# Side-chain swaps in a helical minibinder against a phage ABA sandwich domain

The target is a phage ABA sandwich domain-containing protein from Sporomusaceae. Its site is a patch of hydrophobic and aromatic residues on strands and loops, bordered by polar residues on helices. The 65-residue binder meets it with two helices.

Target sequence: MNEKFLQMKPGRDLDIAVALEVMGFIWLKHLLQFSAELAVKWLGTPADIEQSGGVYTALTKESEMVSLKLRENFDEAVPAFSTEMGSAQKVIEHMNAIGYVYNLENRIVECQSVYYASFKKDGIQSEVASAGFATELEAIAKAALVAVLSDREK

Starting binder: SYLKMLLERLSKTEDEIAELLKELEETDDDDEREELIDEIKDKFEELEDIFRQIMKYFRKAYENQ

Predicted complex (target, then binder):
């Protein structure tokens, strides 16, 4: 089990992990036409490449690039999977579409709500209980990562 | 379409920066160079705004799937 994701806080880094590992996002680039080395990169989907008519391409290897500040810090490119319910709902819908059944439990531990989420494939014995988290959104994001990465290792 | 308009603005702004950079390379006068540098900085700010709008477009399109 890759425990580094479990220690991530809700926010950009966790959302990037969910985007890349669960939701099929990839790094995209646009090389600025006045430079052979300056590019903007951001997180997006293969469909964005097609919609741009090839102006944006997949970043297969990061060469030396000078980026505009946008690509490193702008939230507009990365859906807020771990902090917004609408984005978290898309994670649930995606996991359902690829064969997982979603479950969420809320328990009170030391006078605080603690959330336990899981994604399990039909007809498969569940993994041992997942860790509990302070929000349901964090729980959903991390449960999806655990499920996908565990399945990938088999 | 809106995305096509943004992509055309992107290409046009990149062309304008290329022209300004060429003009800067050919200009020796310090005052003219300073004005060109300010124009280039303004164009990079416009470029940043165009990228933000394109990225908002793709994120909104994703959210509406």
């Amino acid at each position: 089990m890759n425990e580094k994701f479990l220690q991530m806080k809700p926010g950009r880094d966790l959302d990037i992990a969910v985007a890349l590992e669960v939701m099929g996002f990839i790094w995209l680039k646009h090389l600025l036409q006045f430079s052979a080395e300056l590019a903007v990169k951001w997180l997006g989907t293969p469909a964005d490449i097609e919609q741009s008519g090839g102006v944006y391409t997949a970043l297969t290897k990061e060469s030396e690039m000078v980026s505009l500040k946008l690509r490193e810090n702008f939230d507009e490119a990365v859906p807020a999977f771990s902090t917004e319910m609408g984005s978290a709902q898309k994670v649930i819908e995606h996991m359902n579409a690829i064969g997982y059944v979603y479950n969420l439990e809320n328990r009170i531990v030391e006078c605080q709500s603690v959330y336990y989420a899981s994604f399990k494939k039909d007809g498969i014995q569940s993994e041992v209980a997942s860790a509990g988290f302070a929000t349901e959104l964090e729980a959903i994001a991390k449960a999806a990562l655990v499920a996908v990465l565990s399945d990938r290792e088999k | 379409s809106y995305l096509k308009m943004l992509l055309e603005r992107l290409s046009k702004t990149e062309d304008e920066i290329a022209e300004l950079l060429k003009e800067l390379e050919e200009t020796d006068d310090d005052d003219e160079r300073e004005e060109l540098i300010d124009e280039i900085k303004d164009k990079f700010e416009e470029l940043e705004d165009i990228f933000r709008q394109i990225m908002k477009y793709f994120r909104k399109a994703y959210e509406n799937q």

All structures and outcomes here come from computation, not from an assay. Each round is compared with the reference, the best design so far. Residues belong to the binder unless marked as the target's.

## The second helix and its neighbours

Round 1 makes F51I, Y57W and R59E. Phe51 rests on target His30, Leu32 and Val40, Tyr57 grazes target Gln51, and Arg59 lies against target Glu76. Predicted binding is reduced, so the starting design stays. Ile51 gains target Phe74 but loses His30 and Leu32, Trp57 packs on target Gln51, and Glu59 has no steady partner. The missing ring and a new acid near target Glu76 are both plausible costs.

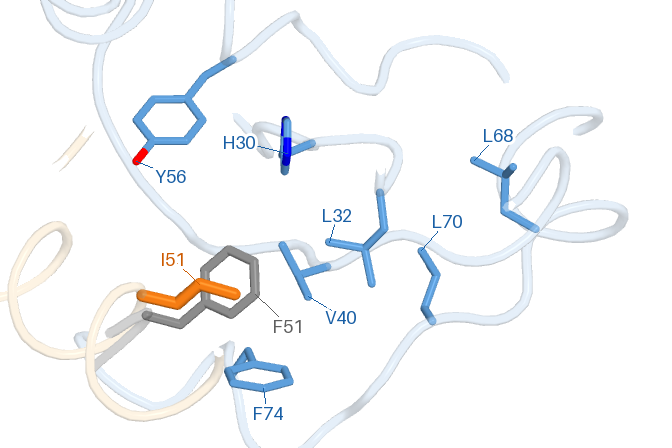
F51I beside target His30, Leu32, Val40 and Phe74, with the old side chain gray, the new one orange and target residues blue. In every panel, a dashed line is a polar contact in that particular model; a bond that most other predictions lack is treated as absent in the text.

Round 2 brings F44M, M55G and A61N. Phe44 touches target Phe34, Met55 covers target Trp42 and Phe74, and Ala61 has no steady contact. The modelled interface improves, and all three swaps enter the reference. Met44 keeps its partner, Gly55 only brushes the surface, and Asn61 hydrogen-bonds to target Gln51. That bond may help, or losing the methionine at 55 may let the helix settle closer.

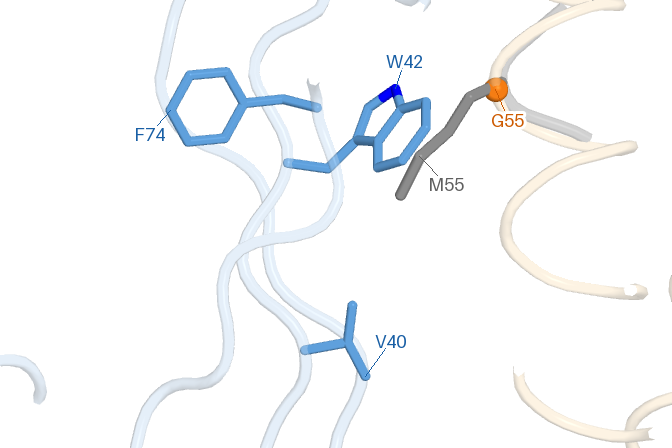
M55G with target Val40, Trp42 and Phe74.

Round 3 pairs R52V with Y57Q. Arg52 leans on target Glu76, while Tyr57 hardly reaches target Gln51. The variant is expected to be a stronger binder and becomes the reference. Val52 packs on target Phe74, Gln57 has no steady contact, and Phe58 picks up target Ser52. A compact hydrophobe may suit that aromatic neighbour, though the two swaps cannot be separated.

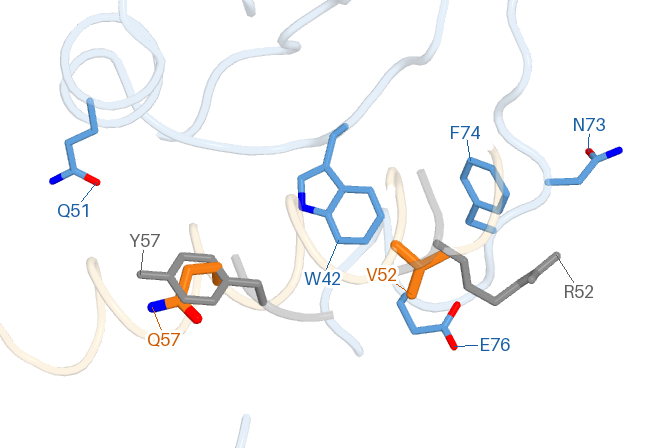
R52V and Y57Q near target Gln51, Phe74 and Glu76.

## The flanks of the site

Round 4 tries E14K, L21F and K56S. Glu14 hydrogen-bonds to target His30 and touches its Gln33 and Phe34. Leu21 also meets target Phe34, and Lys56 skims target Trp42 and Glu76. The predicted effect is negative, and the reference stands. Lys14 still bonds to target His30, Phe21 keeps its partner, and Ser56 loses touch. These contacts do not clearly explain the drop.

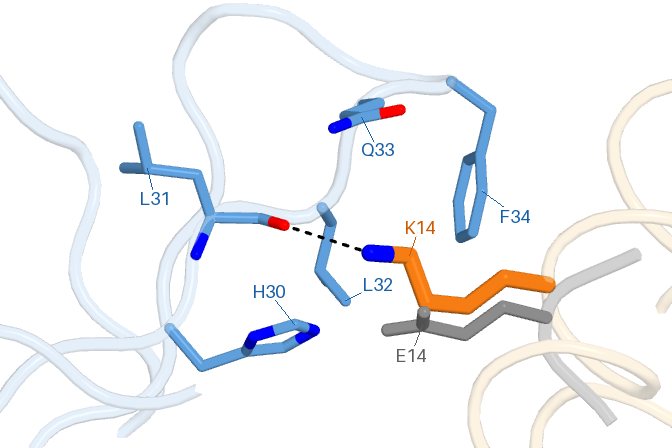
E14K beside target His30, Leu31, Leu32 and Phe34.

Round 5 makes E48V and Y62T. Glu48 forms a salt bridge with target Arg71 and touches its Phe74, and Tyr62 sits on target Phe25 and Thr45. Predicted binding is essentially unchanged, so neither swap is kept. Val48 retains target Phe74, Thr62 barely reaches the surface, and Val52 adds target Glu76. Neither the salt bridge nor the tyrosine ring seems indispensable.

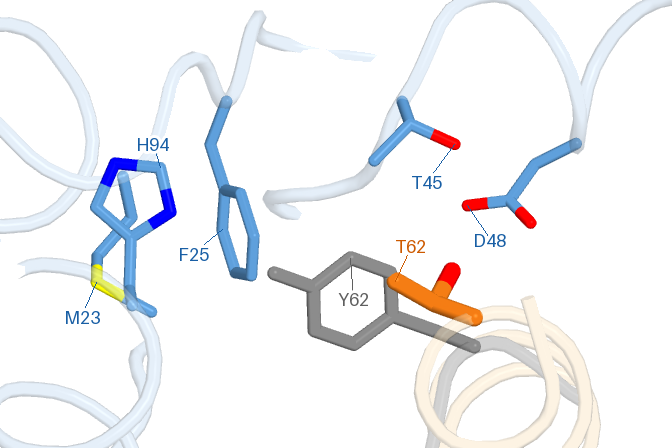
Y62T with target Phe25, Thr45 and Asp48.

Round 6 combines L3A, L7F and N61D. Leu3 packs on target Gln51, Asn61 hydrogen-bonds to it, and Leu7 meets target Ser52 and Val55. The modelled interface deteriorates sharply, and the swaps are dropped. Phe7 adds target Tyr56, but Ala3 and Asp61 scarcely touch target Gln51. Loosening the hold on that glutamine from both helices is a likely cost.

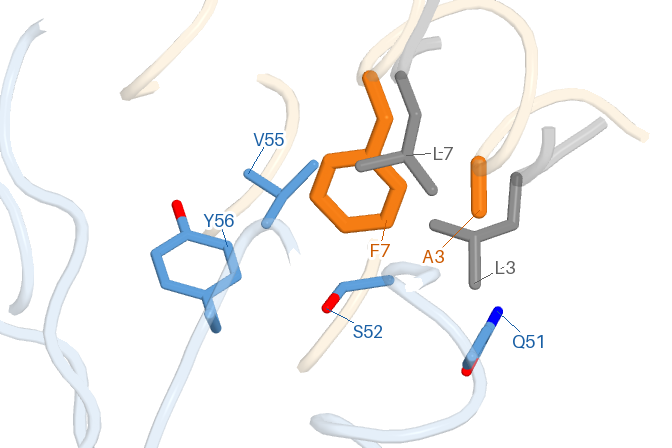
L7F and L3A against target Gln51, Ser52, Val55 and Tyr56.

## Around the strands and adjoining loops

Round 7 introduces L10Q, E23Q and F51L. Leu10 touches target His30, Glu23 has no steady partner, and Phe51 spans target His30, Leu32, Val40 and Phe74. The set is predicted to impair binding and is discarded. Gln10 hydrogen-bonds to target His30 and Tyr56, but Leu51 keeps only target Val40 and Phe74. As with isoleucine, an aliphatic side chain seems unable to cover the whole patch.

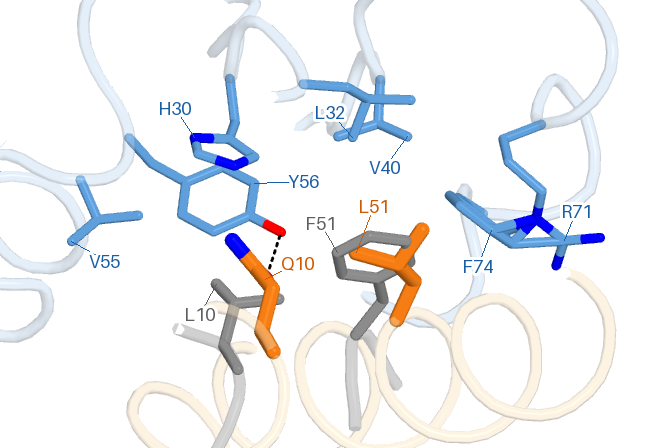
F51L and L10Q among target His30, Leu32, Val40, Tyr56 and Phe74.

Round 8 makes F51W and F58Y. Phe51 occupies that same patch, and Phe58 lies among target Leu28, Asp48, Ser52 and Tyr56. This is expected to be a much weaker binder, so the reference holds. Trp51 trades target His30 and Phe74 for Arg71 and Asn73. Tyr58 bonds to the backbone of target Asp48 but loses its Leu28 and Ser52. Either larger side chain may fit poorly despite being aromatic.

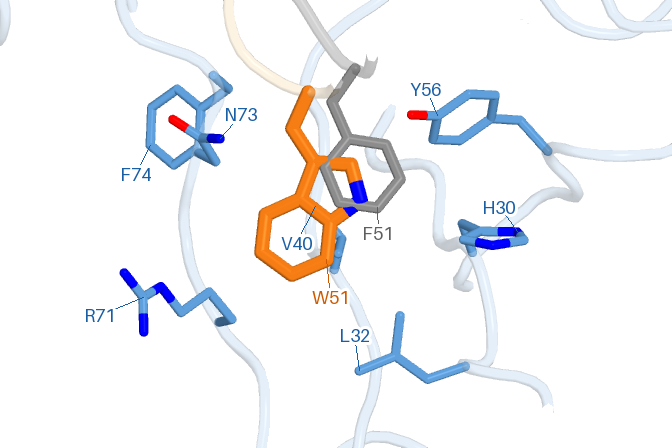
F51W with target His30, Leu32, Val40, Arg71, Asn73 and Phe74.

Round 9 tests I17L, L21Y and F58M. Ile17 and Leu21 both rest on target Phe34, and Phe58 sits between target Leu28, Asp48, Ser52 and Tyr56. Predicted binding is greatly reduced, and nothing is kept. Leu17 and Tyr21 hold their partner, while Met58 gains target Trp42 but loses Leu28 and Ser52. A flexible chain may fill this space less well than a phenyl ring.

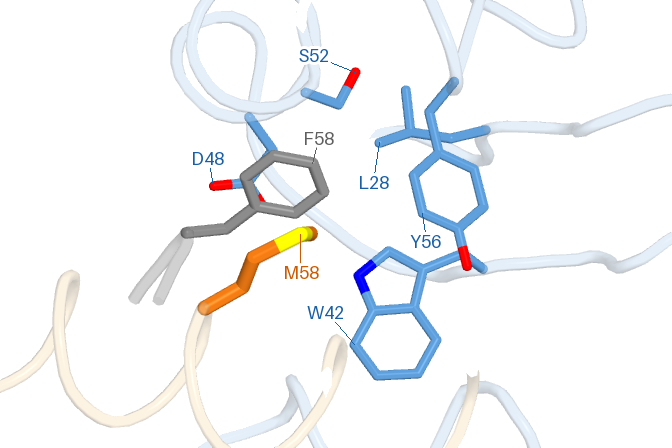
F58M among target Leu28, Trp42, Asp48, Ser52 and Tyr56.

Round 10 groups L3M, I17V and E48N. Leu3 contacts target Gln51, Ile17 target Phe34, and Glu48 target Arg71 and Phe74. The predicted effect is strongly negative, and the reference remains. Met3 barely reaches its partner, Val17 keeps its own, and Asn48 moves to target Leu70 and the Arg71 backbone. Since round 5 tolerates losing the salt bridge, lost packing or a shifted pose is a likelier cause.

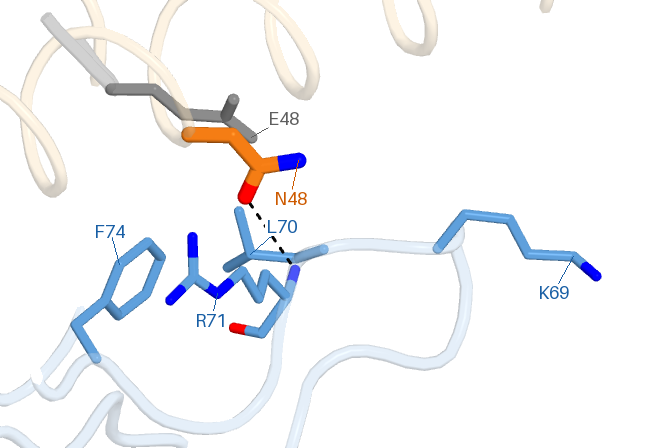
E48N near target Leu70, Arg71 and Phe74.

Round 11 applies E14A, E48R and F58T. Glu14 bonds to target His30, Glu48 pairs with target Arg71, and Phe58 packs around target Tyr56. The variant is expected to bind far more weakly and is set aside. It has no reliable placement, so new contacts cannot be read. Shrinking two interface residues and putting a positive charge near an arginine could each contribute.

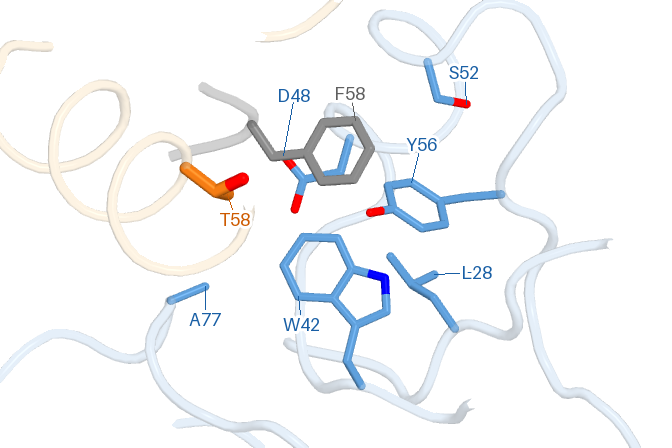
F58T with target Leu28, Asp48, Ser52 and Tyr56.

Round 12 makes L3Q, F51E and R59M. Leu3 touches target Gln51, and Phe51 covers the patch around target Val40. Arg59 packs on target Trp42 and Pro79 and bonds to the target backbone at Glu76 and Ala77. The modelled interface deteriorates badly, leaving the reference in place. Gln3 makes only glancing contact, and Met59 loses the backbone bonds. Glu51 hydrogen-bonds to target His30 and Tyr56, which probably cannot repay placing a charge on a hydrophobic surface.

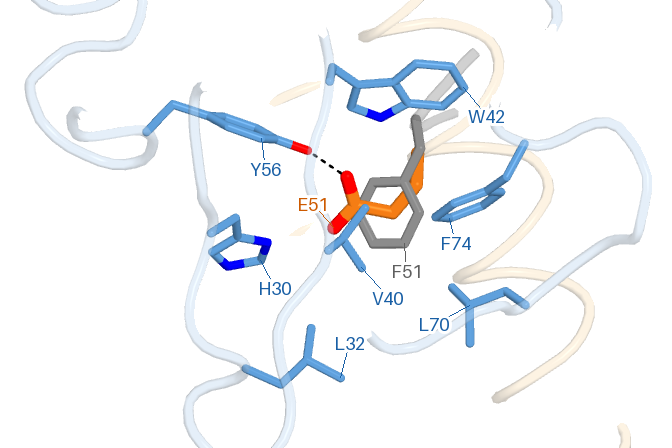
F51E beside target His30, Val40, Trp42 and Tyr56.

## The Phe34 loop and the rim

Round 13 tries D15N, A18G and Y62H. Asp15 and Ala18 graze target Gln33 and Phe34 respectively, and Tyr62 meets target Phe25 and Thr45. Predicted binding falls steeply, so the swaps go no further. Asn15 and Gly18 remain marginal, while His62 keeps the tyrosine's partners and bonds to target Asp48. The contacts do not account for the loss, although glycine may destabilize the first helix.

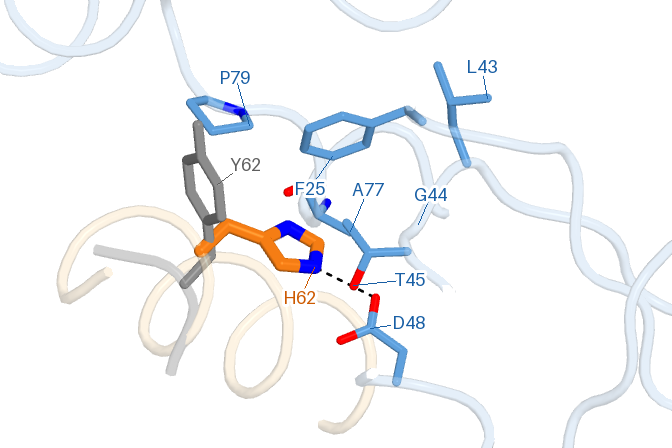
Y62H near target Phe25, Thr45 and Asp48, with the old binder laid onto the new pose.

Round 14 pairs L3I and L47S. Leu3 rests on target Gln51, and Leu47 on target Phe34. The pair is predicted to impair binding severely and is rejected. Ile3 barely meets its partner, Ser47 only brushes target Leu70, and Phe51 loses target Leu32. A small polar residue probably leaves a gap in the hydrophobic cluster, though L3I may share the blame.

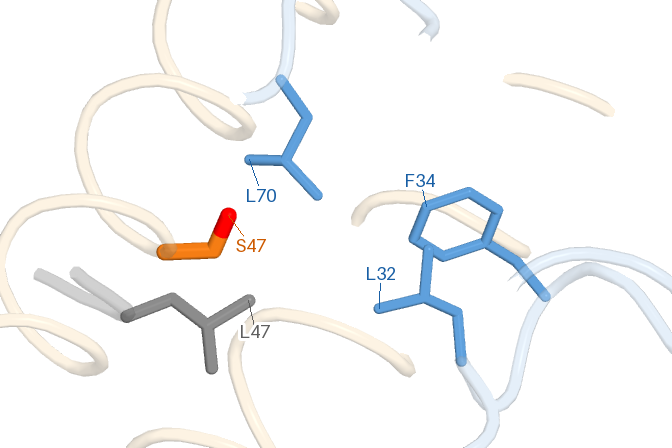
L47S with target Leu32, Phe34 and Leu70.

Round 15 brings L3H, I17W and R59N. Leu3 touches target Gln51, Ile17 meets target Phe34, and Arg59 stretches over target Trp42 and Pro79 while bonding to the backbone. A much weaker binder is expected, and the reference is retained. His3 bonds to target Tyr56, Trp17 spreads onto target Leu32 and Leu38, and Asn59 keeps only its backbone bond to target Glu76. Met44 loses target Phe34, suggesting that the tryptophan crowds this cluster.

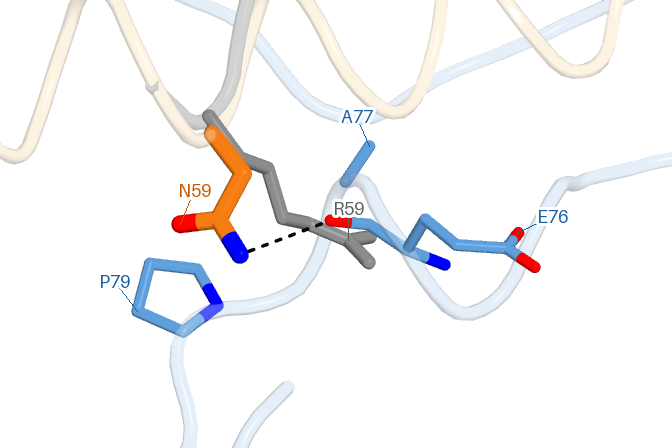
R59N beside target Glu76, Ala77 and Pro79, with the old binder laid onto the new pose.

Round 16 makes R59E, Y62A and E63Q. Arg59 holds the target around Trp42, Glu76 and Pro79, Tyr62 covers target Phe25 and Thr45, and Glu63 touches target Lys90. Predicted binding is reduced, and the swaps are dropped. All three new residues make little or no contact. Because round 5 tolerates a smaller residue at 62, the arginine is a leading suspect: glutamate cannot donate its side-chain hydrogen bonds.

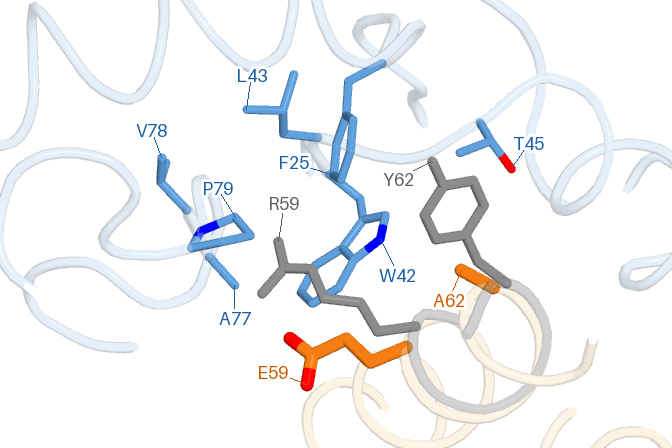
R59E and Y62A with target Phe25, Trp42, Thr45, Ala77 and Pro79.

Round 17 tests E8N, D15S and E23Q. Neither glutamate has a steady contact, and Asp15 just reaches target Gln33. The predicted effect is about neutral, so the reference stays. Asn8 and Gln23 remain free, and Ser15 hydrogen-bonds to target Gln33. Such bonds at the rim may do little more than replace bonds to water.

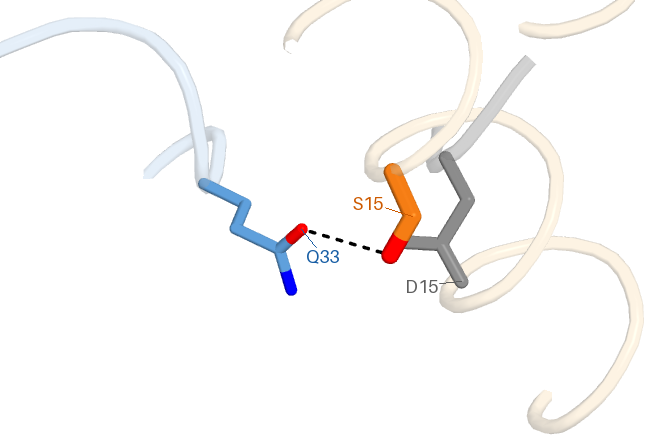
D15S beside target Gln33.

Round 18 combines E14W and I54V. Glu14 bonds to target His30 and packs on its Gln33 and Phe34, and Ile54 leans on target Tyr56. Predicted binding is drastically reduced, and neither swap is adopted. No dependable pose emerges. Tryptophan may be too bulky beside the loop, or valine too short to reach the tyrosine.

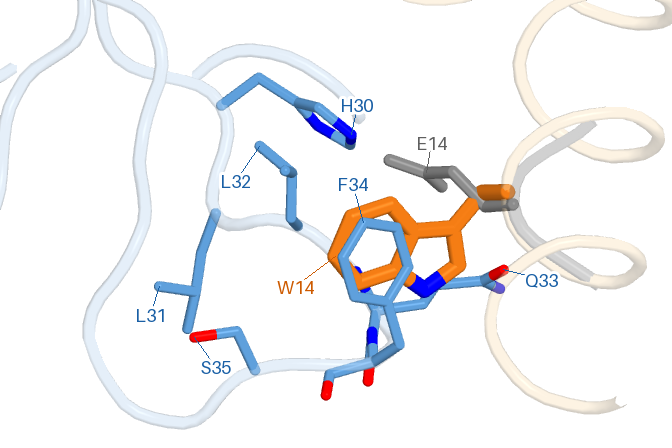
E14W near target His30, Gln33 and Phe34, with the variant laid onto the earlier design's pose.

## What the target wants

The best design is the reference from round 3, carrying F44M, R52V, M55G, Y57Q and A61N. Its interface is confidently modelled, and it is predicted to bind far better than the start.

Final binder: SYLKMLLERLSKTEDEIAELLKELEETDDDDEREELIDEIKDKMEELEDIFVQIGKQFRKNYENQ

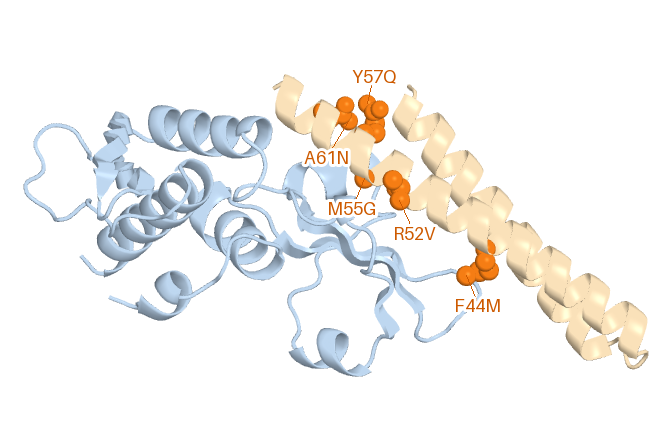
The final complex, with the target pale blue, the binder pale orange and side chains that differ from the start as orange spheres.

Every swap comes with others, so single-position lessons are inferences. The predictions favor phenylalanine at 51, over target His30, Leu32, Val40 and Phe74, and at 58, between target Leu28 and Tyr56. Every tested variant that replaces either ring fares worse. They also favor hydrophobic Ile17, Leu21, Met44 and Leu47 around target Phe34, with little side-chain bulk at 52 and 55.

At the edges, the predictions favor Glu14 bonding to target His30, Arg59 reaching the target backbone at Glu76 and Ala77, and Leu3 and Asn61 holding target Gln51. Positions 8, 15 and 23 look tolerant, and 48 and 62 accept valine and threonine together. The changes to avoid are charge at 51 or serine at 47, tryptophan at 14, 17 or 51, an acid at 59, and trading hydrophobic packing for extra hydrogen bonds.